Binder edits against a DUF5666 domain-containing protein

A tyrosine juts from a strand of the target, a DUF5666 domain-containing protein from Pseudomonadota, and both helices of an 83-residue minibinder rest against it. Nothing here is tested at the bench: all structures and effects on binding are a model's predictions.

Target: MKQFKTLLTQLLVITSLMLPWATTAALETFEKAGHITSIGYDTFTMRDQKYRISPSAQLKSNDASRNKFSDFKKGDEIYFKGKILNGVFYVDIIFYEKPDLS

Starting design: SEEELEELDDAIVQREIRRLFRNYERRQARLEARARRLLQQGELQAAAIAELQAIDARIERQFMRGFRRVRRLRRRLARRRAQ

In silico complex, binder last:
């Protein structure tokens, strides 16, 4: 039982470290940054392009008020990367940082 | 023209965004290769996992610093266009 939980923990760590890498197979990819124009349940738009949040998407944020996708609002500045499948833009990772004061 | 200047500035910023993500991915790939080697050698124990997690956190902080640089660049270019 203890050995089984240890193995699951090791697998989880390796899987989480490899997630961005696993999405880089020979697919058309995109990297974008900007302000969210509108936001839906698992989608958002930016400059008239719709993006869908992948089920496995990672959020990297230094701001507790923005630590899950449902926290984001119109006007938030994000940097994100993903892949294009069948004309759909799937986001695999989002970076957010609290706006500076300057 | 102002439109041509904005297009040139956007290209500069987009190049920096691509560079930022490429650097992040390169650092992550090296970390993943290290984790894979430790697993193959039977050395992926609690201390090694903690070290890998610390390196991962450092890579994220490095990306956030680059994020701030690109944000400042975007603002600087926008101010220059307004002059």
């Amino acid at each position: 039982m203890k050995q089984f939980k240890t193995l699951l923990t090791q697998l989880l760590v390796i899987t989480s470290l490899m997630l961005p890498w696993a999405t880089t197979a020979a697919l058309e990819t995109f990297e974008k940054a900007g302000h969210i124009t509108s936001i839906g349940y698992d989608t958002f738009t930016m400059r008239d392009q719709k993006y869908r949040i992948s089920p496995s998407a990672q959020l990297k944020s230094n701001d507790a008020s923005r630590n899950k996708f449902s926290d984001f609002k119109k006007g938030d500045e994000i940097y994100f990367k993903g892949k294009i499948l069948n004309g759909v833009f799937y986001v695999d990772i989002i970076f957010y940082e609290k706006p500076d004061l300057s | 023209s102002e439109e041509e200047l904005e297009e040139l500035d956007d290209a500069i910023v987009q190049r920096e965004i691509r560079r930022l993500f490429r650097n992040y991915e390169r650092r992550q790939a090296r970390l993943e290769a290290r984790a894979r080697r430790l697993l193959q050698q039977g050395e992926l124990q609690a201390a090694a996992i903690a070290e890998l997690q610390a390196i991962d956190a450092r890579i994220e902080r490095q990306f956030m610093r680059g994020f701030r640089r690109v944000r400042r660049l975007r603002r600087r270019l926008a101010r220059r266009r307004a002059q």

That tyrosine is Tyr79, and it shares the target's strands with Phe95, Glu31, Glu77 and Lys81. Each mutant carries two binder edits and is compared with the working design, the best so far, which is initially the starting sequence.

1. F67P and R68K alter helix 2, where Phe67 lies against target Tyr79, Phe95 and Glu97, and Arg68 forms a salt bridge with that glutamate. The pair is predicted to weaken binding greatly, and no reliable pose emerges. Proline probably distorts the helix, besides removing an aromatic ring.

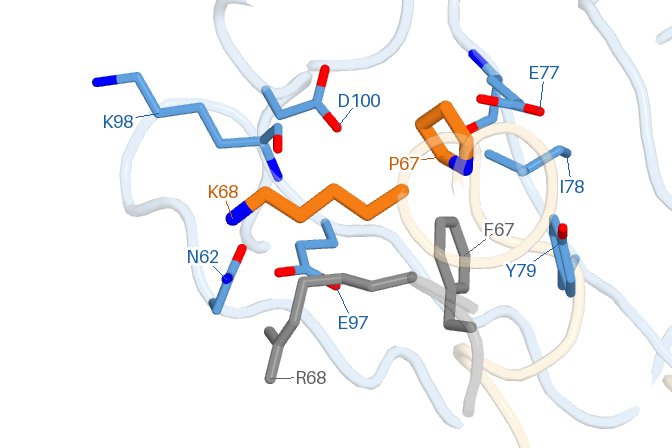
F67P and R68K overlaid near target Tyr79 and Glu97, with old side chains gray, new ones orange and target residues blue. Throughout, dashed lines are the polar contacts of just the one model drawn; a bond that most other predictions lack is treated as absent in the text.

2. Q14W and E25Q fall in helix 1. Gln14 hydrogen-bonds to the backbone of target Glu31, and Glu25 pairs with target Lys81. Predicted binding weakens sharply, leaving the binder's placement uncertain. Tryptophan may not reproduce the hydrogen bond, and neutral glutamine cannot make a salt bridge.

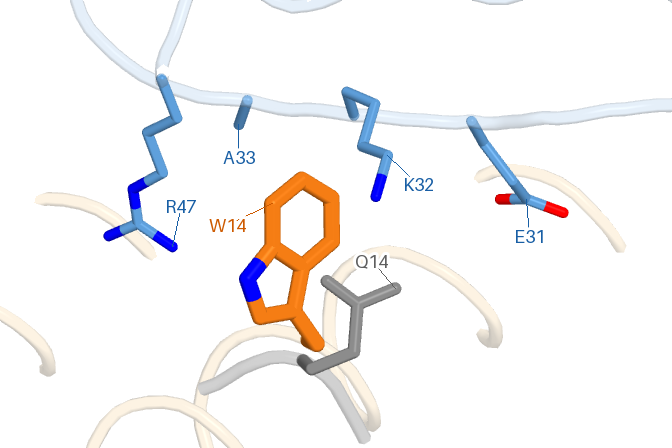
Q14W beside target Glu31, Lys32 and Ala33.

3. I17N replaces an isoleucine touching target Glu31 and Ala33, and M64Y a methionine touching target Phe95. This mutant is predicted to weaken binding severely and cannot be placed reliably. Burying a polar amide or hydroxyl could be costly, but the edits are not separated.

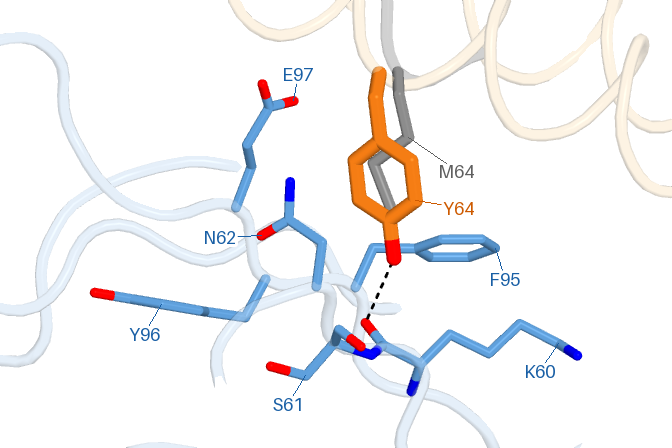
M64Y near target Ser61, Asn62 and Phe95.

4. F21Q changes the ring nestled among target Glu31, Tyr79, Phe80, Lys81 and Phe95. R71W changes an arginine that pairs with target Glu77 and hydrogen-bonds to the Glu97 backbone. Modelled binding is far weaker, with no settled pose, plausibly because central packing and a polar anchor go together.

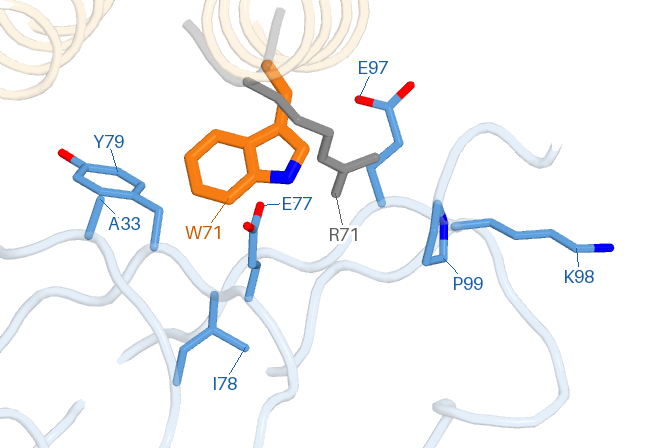
R71W with target Glu77, Tyr79 and Glu97.

5. F21G removes the same ring, while Y24F takes the hydroxyl from a tyrosine lying on target Ile93 and Phe95. The model predicts much weaker binding and offers no dependable complex. Glycine is the likelier cause, since it would leave a cavity and loosen helix 1.

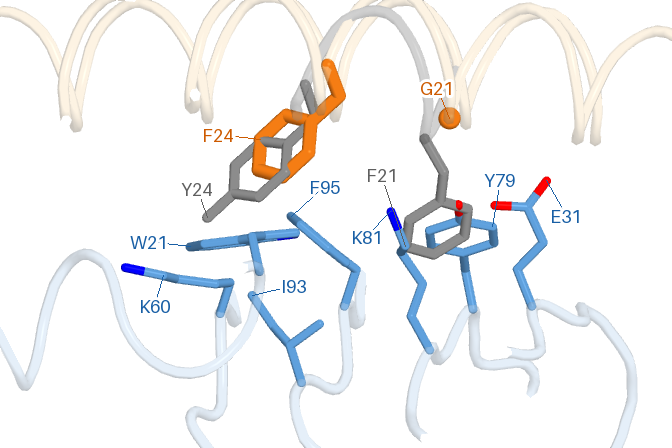
F21G and Y24F facing target Tyr79, Ile93 and Phe95.

6. Q14I replaces the hydrogen-bond partner of target Glu31. R74K shortens an arginine that pairs with target Glu77 and sits near the like-charged Arg47. Together they are predicted to weaken binding greatly. New contacts are uncertain, though isoleucine's side chain cannot hydrogen-bond, which may contribute.

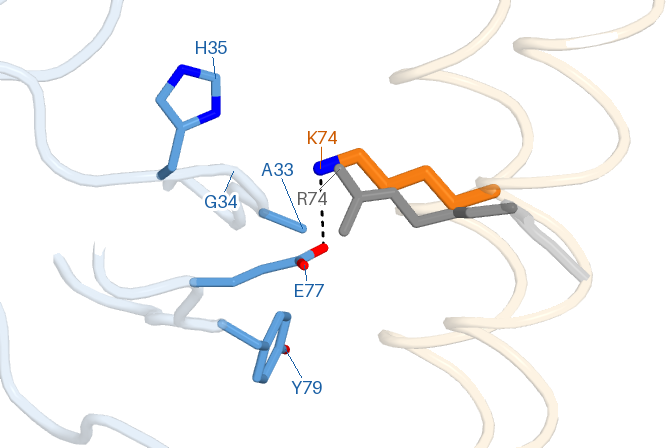
R74K near target His35 and Glu77.

7. A35F enlarges an alanine that grazes target Leu17, and R68N replaces the arginine paired with target Glu97. Computed binding weakens steeply, and the pose is unresolved. The lost charge pair or crowding by the new ring could be responsible.

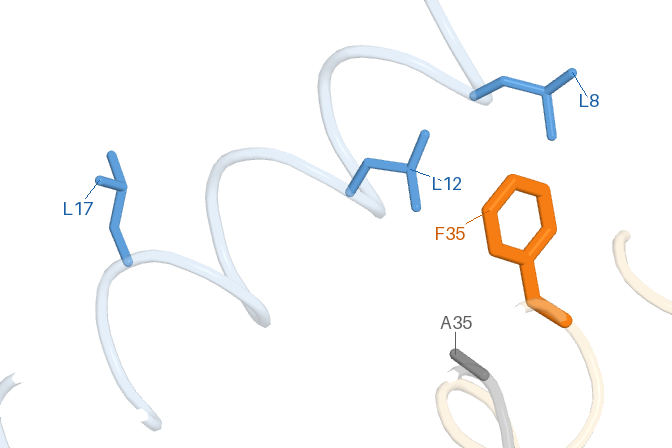
A35F with target Leu8, Leu12 and Leu17.

8. R68N and R74K now come together, changing the partners of target Glu97 and Glu77. This combination is predicted to weaken binding severely, with no trustworthy placement. That suggests at least one arginine matters, perhaps for its charge or reach.

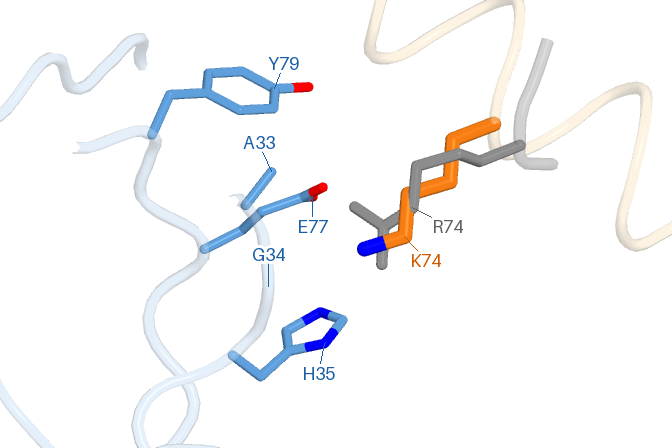
R74K beside target Glu77 and Tyr79.

9. L52F alters a helix 2 leucine that just brushes target Leu17, and R68M alters the partner of target Glu97. Binding is expected to weaken greatly, and the geometry is unclear. Methionine is long but uncharged, so the missing salt bridge is one possible cause and phenylalanine's bulk another.

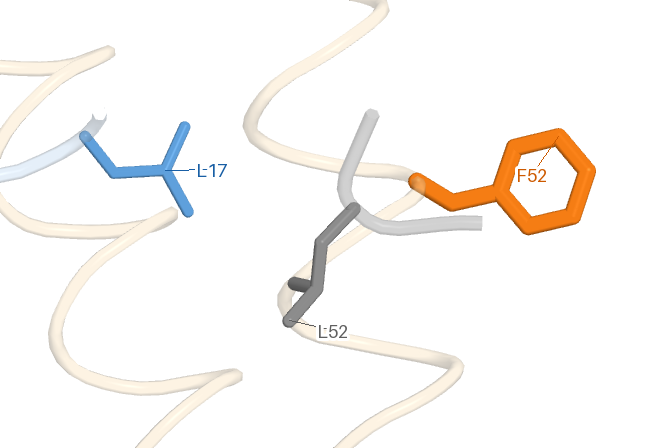
L52F overlaid next to target Leu17.

10. L39R changes a leucine resting on target Ile14, and R74Y an arginine paired with target Glu77. The prediction is for far weaker binding, without a clear pose. Adding charge at a nonpolar contact and removing it at an acidic one may both hurt.

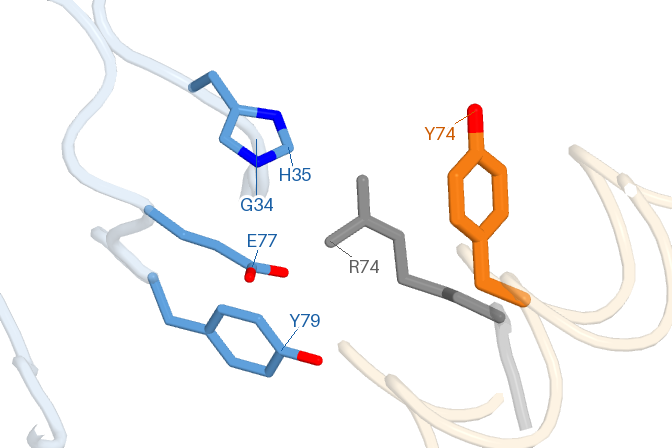
R74Y near target His35, Glu77 and Tyr79.

11. E32S trims a glutamate lying along target Leu17, Met18 and Trp21, while R68H replaces the partner of target Glu97. These edits are predicted to weaken binding, though less drastically than the preceding pairs. Placement remains doubtful. Serine offers less surface, and mostly neutral histidine probably pairs poorly with glutamate.

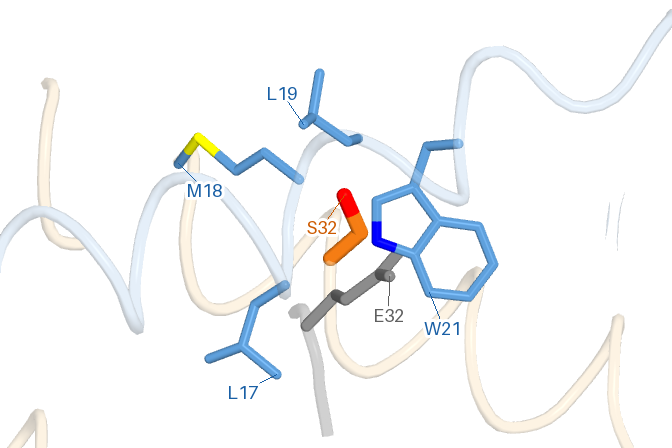
E32S beside target Leu17, Met18 and Trp21.

12. A29M extends an alanine touching target Trp21, and F67K replaces the ring on target Tyr79, Phe95 and Glu97. Predicted binding weakens sharply, with no convincing arrangement of the chains. Lysine may be poorly accommodated between aromatic rings, or methionine may crowd its neighbor.

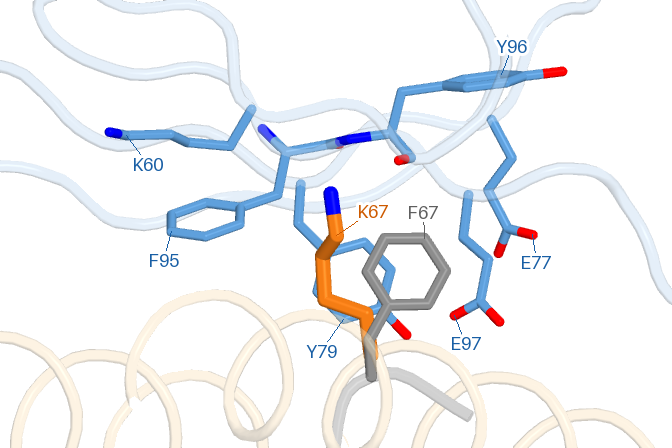
F67K overlaid near target Tyr79, Phe95 and Glu97.

13. Y24F returns, over target Ile93 and Phe95, with R36W at an arginine that skims target Met18 and Trp21. Predicted binding is essentially unchanged, so the starting sequence remains the working design. Phe24 keeps both contacts and adds target Leu19, while Trp36 meets target Ile14. Binder Gln28 gains target Leu17 and Leu19, and binder Leu39 takes over from Ile49 on target Gln10. The hydroxyl seems dispensable; why the extra contacts bring no benefit is unclear.

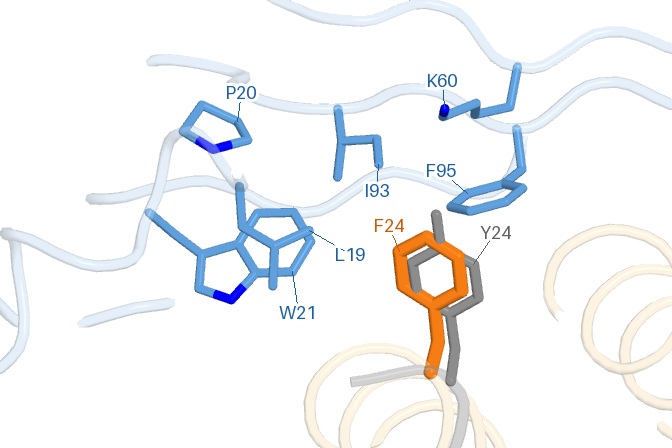
Y24F with target Leu19, Ile93 and Phe95.

14. D10E lengthens a helix 1 aspartate with no persistent target contact, and M64F replaces the methionine on target Phe95. The pair is predicted to strengthen binding greatly, and both edits enter the working design. Glu10 only grazes target Arg47, whereas Phe64 reaches target Ser61, Asn62, Phe95, Tyr96 and Glu97. Target Tyr79 gains packing from binder Phe63 and a hydrogen bond from the Phe67 backbone. Binder Arg74 loses its salt bridge, and Leu44 and Ile49 lose some packing. The broad fit of Phe64 is the likelier explanation, although it is not isolated. Tyrosine here in mutant 3 may have suffered from its hydroxyl or from the accompanying I17N.

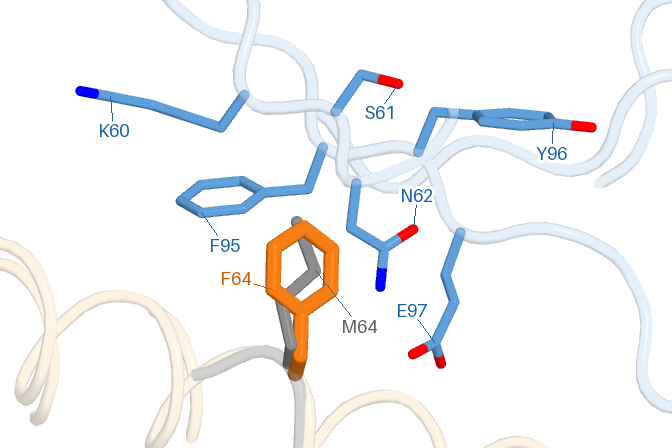
M64F among target Ser61, Asn62, Phe95 and Tyr96.

15. F21I replaces the ring spanning target Tyr79, Phe95 and their neighbors, and R71M the arginine holding target Glu77 and Glu97. Against the updated working design, modelled binding weakens greatly, and neither edit is kept. No pose is reliable. Branched isoleucine probably cannot cover the ring's footprint, and methionine lacks arginine's charge.

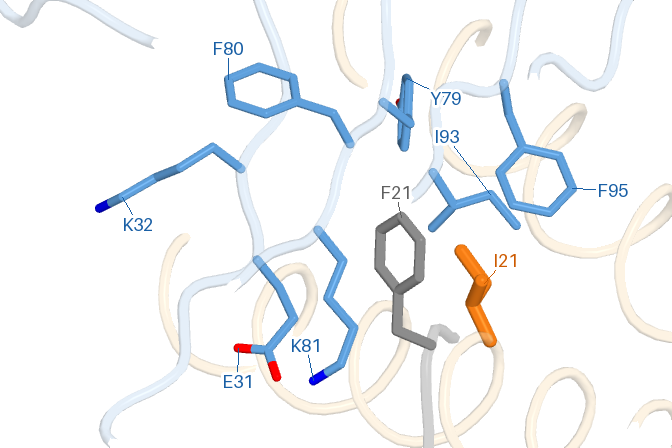
F21I overlaid near target Glu31, Tyr79 and Phe95.

16. F67M replaces a ring now touching target Tyr79, Phe95, Tyr96 and Glu97, and V70I enlarges a valine on Tyr79. This mutant is predicted to strengthen binding and becomes the working design. Met67 and Ile70 both lean on target Tyr79, and binder Arg71 gains a salt bridge to target Glu97. Position 67 touches less than before, so the gain may reflect a closer fit around the tyrosine or room for the new charge pair.

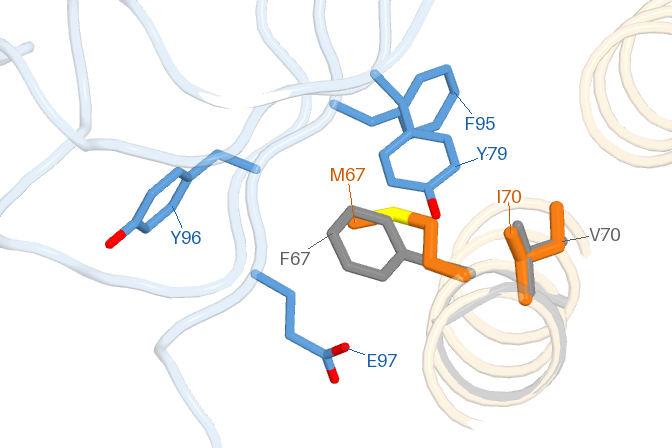
F67M and V70I overlaid near target Tyr79, Phe95 and Glu97.

The best design overall is mutant 16, which carries D10E, M64F, F67M and V70I and is predicted to bind far more strongly than the start.

Final design: SEEELEELDEAIVQREIRRLFRNYERRQARLEARARRLLQQGELQAAAIAELQAIDARIERQFFRGMRRIRRLRRRLARRRAQ

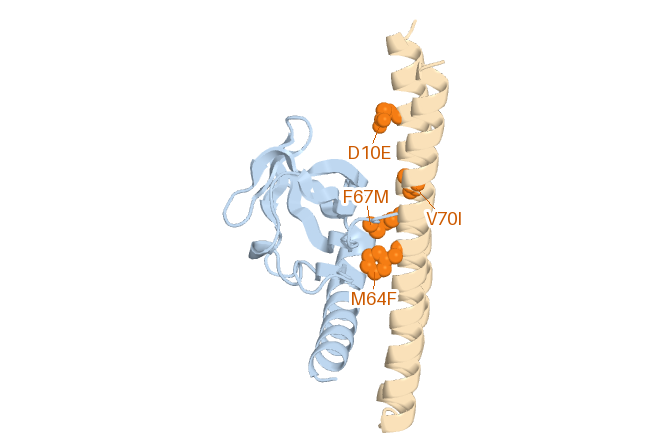
The final complex, with the target pale blue, the binder pale orange and side chains that differ from the start as orange spheres.

The predictions favor a nonpolar cover over target Tyr79 and Phe95. From helix 1, that means Phe21 and an aromatic ring at 24, flanked by Ile17 and Leu20. From helix 2, it means phenylalanines at 63 and 64, with methionine at 67 and isoleucine at 70 favored as a pair. Around this core, they favor keeping binder Gln14 on the backbone of target Glu31, binder Glu25 opposite target Lys81, and arginines at 68, 71 and 74 facing target Glu77 and Glu97.

Because the edits come in pairs, these preferences are inferences. On that basis, the predictions argue against removing the ring at 21, putting proline or lysine at 67, and replacing the polar anchors. Extra packing around target Ile14 and Leu19 shows no predicted benefit.